Side-chain swaps in a nanobody against an archaeal MBL fold metallo-hydrolase

The target is an MBL fold metallo-hydrolase from Archaea: MRYVAFVQMSPSPQPDAIYDGAEMLVLQAQLGGWDNLNHLIICKSTGQAAIVDPFSGRYWARVCGERGFTLTSALLTHSHWDHSKGVAGLLKALPEVRVWVHELESERGWEGPDTDRWDNPPLSSAEFRMGNLTFEVHCTPGHTPGHVTICGHGIVLSGDCLFLGRCGRTDLFGGDIRAQHESLIYLKSILAKFPEDWLVLPGHQYPLEDGSLPTFTTVGELLVGNTALVAAGDWEEFSRLEFLSFDDSLAVRARRQRAKTREHSH

The starting nanobody, numbered sequentially rather than by an antibody scheme: QVQLVESGGALVQPGGSLRLSCAASGFIVSSHGMRWYRQAPGKEREWVAGMNRNPKLKSYEDSVKGRFTISRDDARNTVYLQMNSLKPEDTAVYYCNVFLRREYWGQGTQVTVSS

In silico complex, binder last:
Amino acid sequence: MRYVAFVQMSPSPQPDAIYDGAEMLVLQAQLGGWDNLNHLIICKSTGQAAIVDPFSGRYWARVCGERGFTLTSALLTHSHWDHSKGVAGLLKALPEVRVWVHELESERGWEGPDTDRWDNPPLSSAEFRMGNLTFEVHCTPGHTPGHVTICGHGIVLSGDCLFLGRCGRTDLFGGDIRAQHESLIYLKSILAKFPEDWLVLPGHQYPLEDGSLPTFTTVGELLVGNTALVAAGDWEEFSRLEFLSFDDSLAVRARRQRAKTREHSH
Amino acid sequence: QVQLVESGGALVQPGGSLRLSCAASGFIVSSHGMRWYRQAPGKEREWVAGMNRNPKLKSYEDSVKGRFTISRDDARNTVYLQMNSLKPEDTAVYYCNVFLRREYWGQGTQVTVSS
Repeated sequence: MRYVAFVQMSPSPQPDAIYDGAEMLVLQAQLGGWDNLNHLIICKSTGQAAIVDPFSGRYWARVCGERGFTLTSALLTHSHWDHSKGVAGLLKALPEVRVWVHELESERGWEGPDTDRWDNPPLSSAEFRMGNLTFEVHCTPGHTPGHVTICGHGIVLSGDCLFLGRCGRTDLFGGDIRAQHESLIYLKSILAKFPEDWLVLPGHQYPLEDGSLPTFTTVGELLVGNTALVAAGDWEEFSRLEFLSFDDSLAVRARRQRAKTREHSH
Repeated sequence: QVQLVESGGALVQPGGSLRLSCAASGFIVSSHGMRWYRQAPGKEREWVAGMNRNPKLKSYEDSVKGRFTISRDDARNTVYLQMNSLKPEDTAVYYCNVFLRREYWGQGTQVTVSS
């Protein structure tokens, strides 16, 4: 039996202001009655906004319209359906929005729609600028080939590379356990340099090992309590983590997809 | 084979105390996060308390914080929930839970707080 908070299918829930600083506002919503977390980043001085991993383009277009924000960008941490689902509706409502994704997502079959691509190599960064805000965009593959982790201004948008208590699975098409391990070593070193009170904002609200169900944490708490980051120092310990693969229908589909790719390569 | 067996549920007066036990087999409790949930009549099952494999990392639902304590005995492969200052709203079936590639649940133990 899975733990399911009735955090629910409420129609048009109001997003939560989980970060409200001098330069930046961040709104969080869990959309569609699933555990996906969406984050809207707003530059306070310009009113420009970027939506990360939109589950519903209509929802975020409406929020921006009602609050007077100019939604200029959509940022995909990776191209799985539940993180890109809202892009088509967003472009229909706001055709001028720039949609960003890492080019390596093409290795898992991403074909768009997007308008801009990051091309920095794995374990390196590029920049994203919006208004007066500048973020580092780190290529952190493993869950997907072109997964990105976005850092700056007191927040870390970790998508499905790094959750609050664990890391993303690596058994889906384009996933790679060795790449995930190296990405977590890389991220551990970067996160250790940030102030401990910076927020970590994941792509999904998954229970921690203790069963609690937070929607964000701090860098300091993450470095101590995240099972994947703690294990990352030892390949044997990391490779045995139970959440790197599952015996489910997604894993079956991924195995079939890999087998077909190998047939074409020979 | 993974099994969780809860015990210790009883009828108790408000203000009283109980200790619940969860005897585990088929895995080592000290290597996993362990959790307690409860389900009152007509309500959804809700999380109550949990501990990380690192035993210093524990958390509690707000309504039980300060009253309930989760702990474990690694030698007995058993997890406990010490419940103090019990209230009528604590009346529920209490379940032990672990995630091992899927969730496993015990059968539950009934706690009734009534004057």

All structures and binding effects here are computed, not measured.

Would the M51Y mutant outcompete the reference, our best design so far, for the target? No, it is predicted to lose badly. The nanobody's M51, in CDR2, only grazes target loop residues E209 and D210, and with tyrosine no reliable binding pose emerges. The rigid ring may distort CDR2, though such faint contacts cannot establish that.

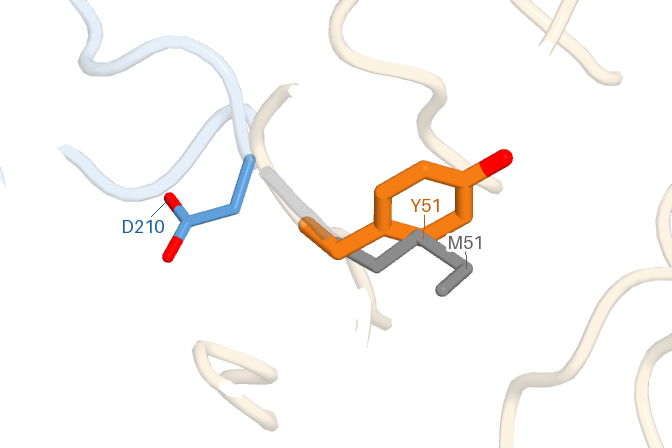
M51Y on the reference pose near target D210, with the old side chain gray, the new one orange and target residues blue. Throughout, dashed lines are the polar contacts of just the one model drawn; only those that persist from model to model count as bonds in the text.

What happens to binding with R101G? It likely drops sharply. In the nanobody's CDR3, R101 rests against target E242 and hydrogen-bonds to the side chain and backbone of S245. The mutant has no convincing placement, perhaps because glycine gives up that reach and loosens the loop.

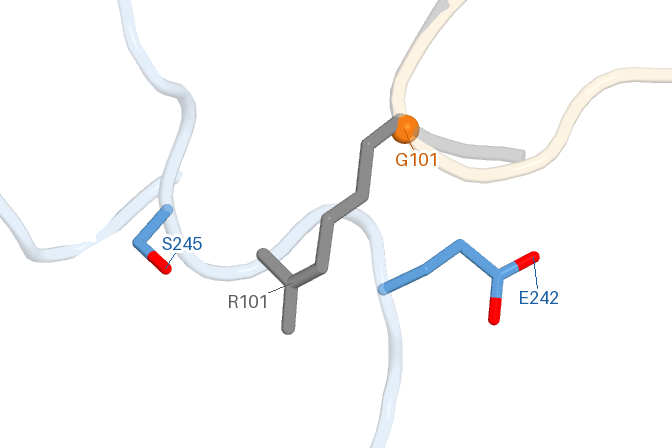
R101G on the reference pose, with target E242 and S245.

Is binding enhanced by G50Y? No, it is predicted to be greatly diminished. The nanobody's G50, in CDR2, just brushes target D210, and the mutant finds no dependable pose. Glycine probably leaves room for the target loop that a tyrosine would fill.

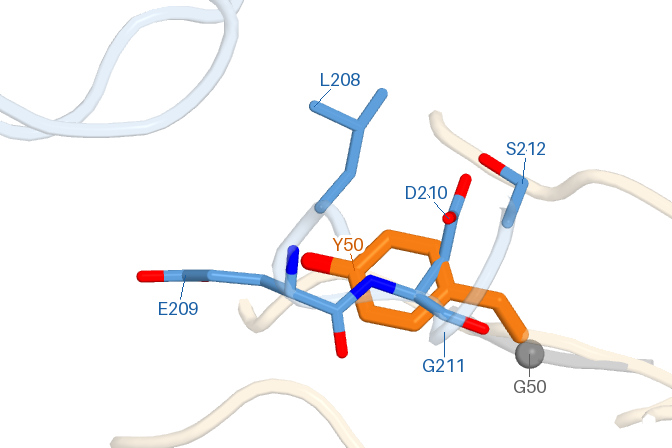
G50Y on the reference pose, beside target L208 through S212.

What is the call on K58R+E103D: keep, cut or indifferent? Cut; predicted binding worsens. The nanobody's K58 (CDR2) hardly meets target D210, and its E103 (CDR3) makes no lasting contact. Both swaps preserve charge, yet the pose becomes uncertain. The contacts neither explain this nor single out a swap.

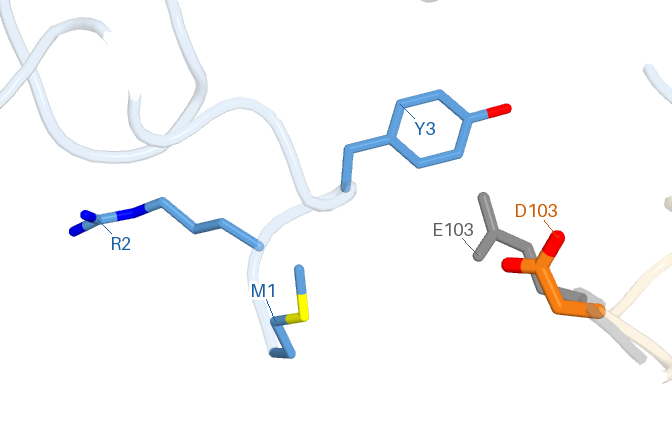
E103D, with target M1, R2 and Y3.

Does the F99L mutant hold the target more tightly? Seemingly yes; predicted binding improves, and it becomes the reference. In CDR3, leucine lies against target F246 just as phenylalanine did. Elsewhere, the nanobody's R53 gains contact with target T227, and its R101 gains a backbone-to-backbone hydrogen bond with D247. The smaller side chain may preserve the hydrophobic contact while letting the loops settle closer.

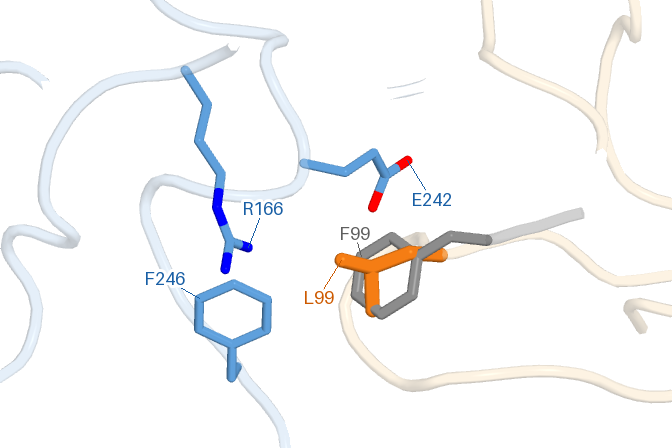
F99L, with target R166, E242 and F246.

Would R53N+L100R beat this reference? No, it would plausibly fall far behind. The nanobody's R53 (CDR2) holds target E209 through a salt bridge and a backbone hydrogen bond and touches T227, while its L100 (CDR3) leans on E242. The mutant has no trustworthy pose. Neutral asparagine cannot form the salt bridge, a reasonable suspect, but L100R could also be responsible.

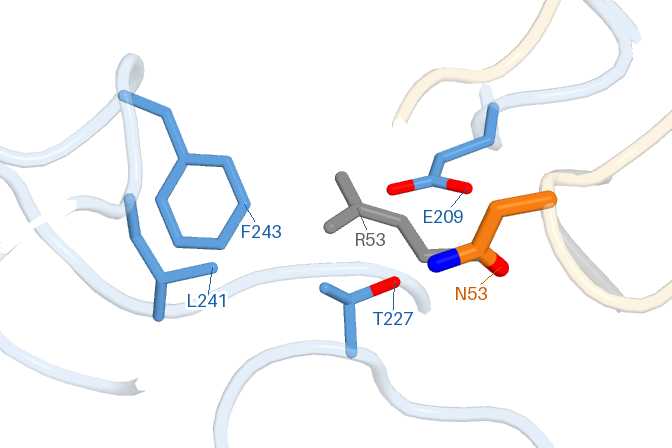
R53N on the reference pose, with target E209, T227, L241 and F243.

How does binding respond to G33R? It likely falls steeply. The nanobody's G33, in CDR1, skims target E209. Although arginine would complement that acidic residue, no credible complex forms in the prediction, suggesting that space or backbone shape matters more here than charge.

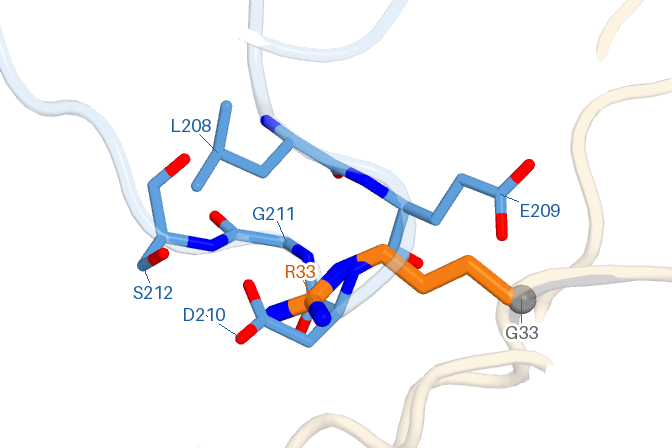
G33R on the reference pose, beside target L208 through S212.

Does S59G+R101K enhance binding? Yes, it is predicted to be greatly enhanced, and both swaps join F99L in the reference. In CDR2, S59 hydrogen-bonded to target D210; G59 does so through its backbone, and the nanobody's G50 gains a backbone-to-backbone bond with the same residue. In CDR3, K101 keeps the backbone bond to target D247 and bonds to S245, while giving up arginine's salt bridge with D247 and its packing against E242 and D247. A closer fit around D210 may be the benefit, but neither swap is tested alone.

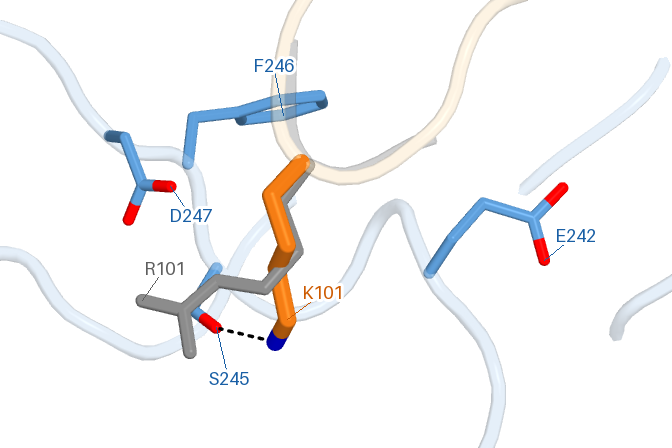
R101K, with target E242, S245, F246 and D247.

Should G33A+G50N be kept or cut? Cut; modelled binding is far worse. The nanobody's G33 sits lightly by target E209, and its G50 now bonds to the backbone of D210. With both replaced, the pose cannot be pinned down. Either new side chain might crowd the target loop, in line with the earlier single swaps at these positions.

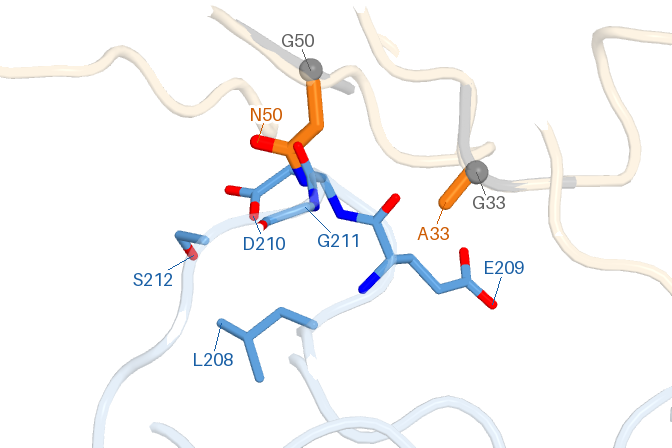
G33A+G50N on the reference pose, beside target L208 through S212.

Does G33K+M51K tighten the grip? Seemingly not; the predicted grip loosens greatly. The nanobody's G33 makes slight contact with target E209, as does its M51 with E209 and D210. Lysines near these acids sound attractive, but no reliable pose results. Crowding at 33 or an ill-placed charge at 51 could explain it.

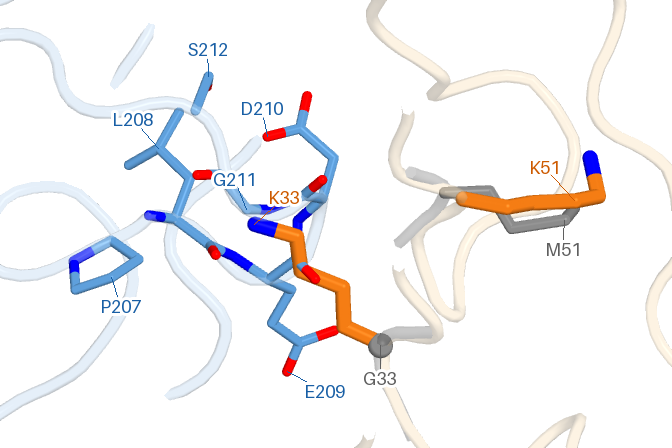
G33K+M51K on the reference pose, beside target P207 through S212.

Would G33T+K101R win the target from the reference? No, it would plausibly lose by a wide margin. The nanobody's G33 lies at the edge of target E209, and its K101 bonds to S245 and D247; the mutant's placement is unresolved. Arginine at 101 was compatible with this site in earlier references, so suspicion leans toward threonine, although its effect is not isolated.

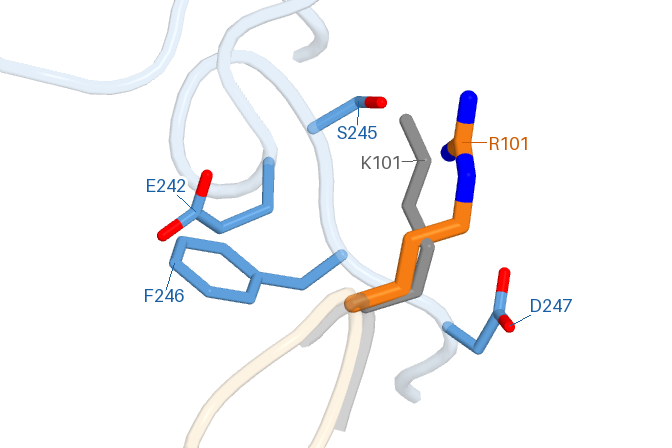
K101R on the reference pose, with target E242, S245, F246 and D247.

What does R35N+L57W do to binding? It likely goes far down, and the nanobody docks differently. Its R35 (CDR1) hydrogen-bonded to the backbone of target L208 and E209 and lay against G211, while its L57 (CDR2) grazed V224 and G225. Now N35 touches the target's G33 and W34, bonding to the backbone of the former, and W57 meets the target's P13, A29, Q30, L31 and Y59. Losing the arginine may release the original site, or tryptophan may favor the new patch.

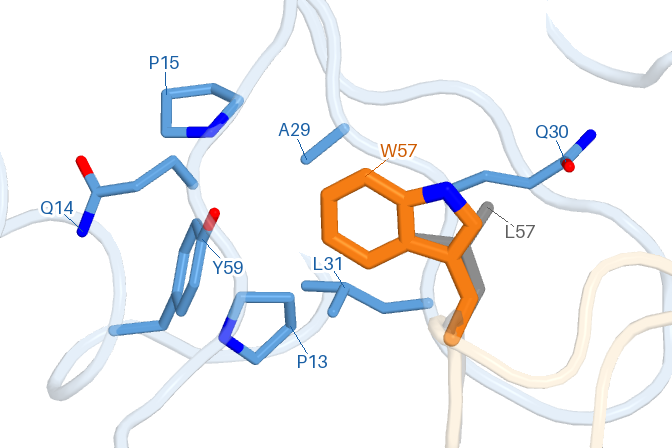
L57W, with the old binder laid onto the new pose near target P13, Q14, P15, A29, Q30, L31 and Y59.

Is binding strengthened by L99S? No, it is predicted to be much weaker. The nanobody's L99 nestles against target F246, and serine yields no convincing pose. Since phenylalanine and leucine both make this contact, serine is probably too small and polar to cover the aromatic ring.

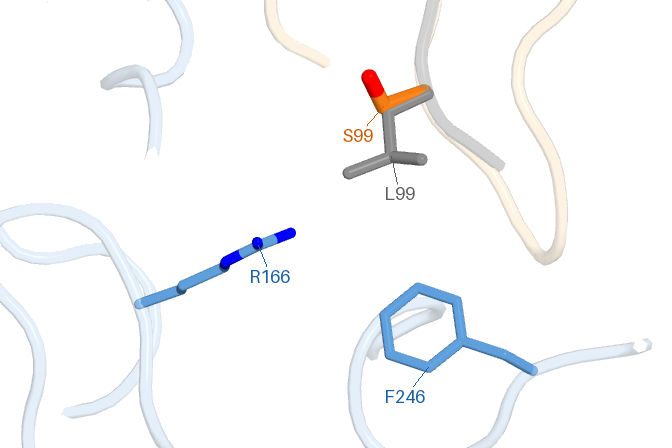
L99S, with target R166 and F246.

And the call on R35L? Cut; computed binding worsens severely. Leucine cannot supply the side-chain hydrogen bonds that the nanobody's R35 donates to the backbone of target L208 and E209, and no dependable pose remains. Together with the mutant carrying asparagine here, this suggests that the position needs both length and hydrogen-bond donors.

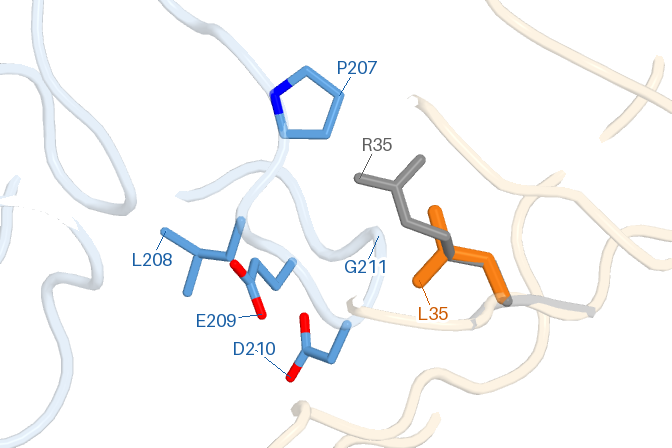
R35L on the reference pose, beside target P207 through G211.

The best design overall is F99L+S59G+R101K, predicted to bind far better than the start, with moderate confidence in its interface: QVQLVESGGALVQPGGSLRLSCAASGFIVSSHGMRWYRQAPGKEREWVAGMNRNPKLKGYEDSVKGRFTISRDDARNTVYLQMNSLKPEDTAVYYCNVLLKREYWGQGTQVTVSS

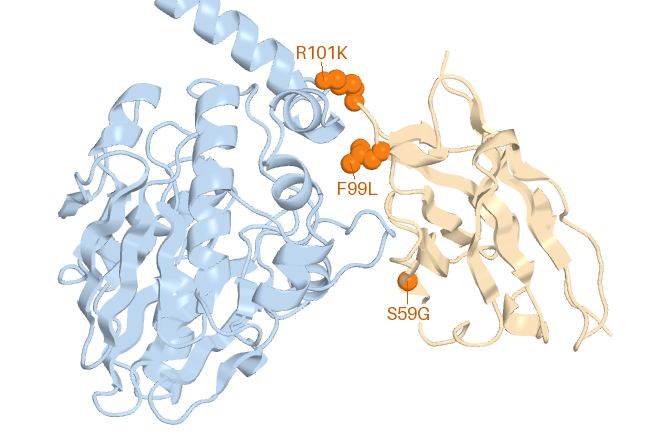
The final complex, with the target pale blue, the nanobody pale orange and side chains that differ from the start as orange spheres.

What does this target want from a binder? The predictions favor a close, hydrogen-bonded fit around its acidic loop, L208 through S212. The nanobody's R35 reaches that loop's backbone, N52 and R53 hold E209, and G50, G59 and framework W47 bond to D210. R53 also forms a salt bridge with target E242, which the nanobody's H32 touches. W47, N52 and H32 are never varied, so their importance is inferred from contacts alone.

At the neighboring patch, the predictions favor a hydrophobic residue at nanobody position 99 against target F246, leucine over phenylalanine. They also favor a long, basic residue at 101 by S245 and D247, with lysine doing best in combination with G59.

They argue against adding side chains at the nanobody's G33 or G50, replacing M51, shortening R35, putting serine at 99 or stripping 101 to glycine. Extra positive charge near the acidic loop is no shortcut, probably because a side chain must fit before its charge can help.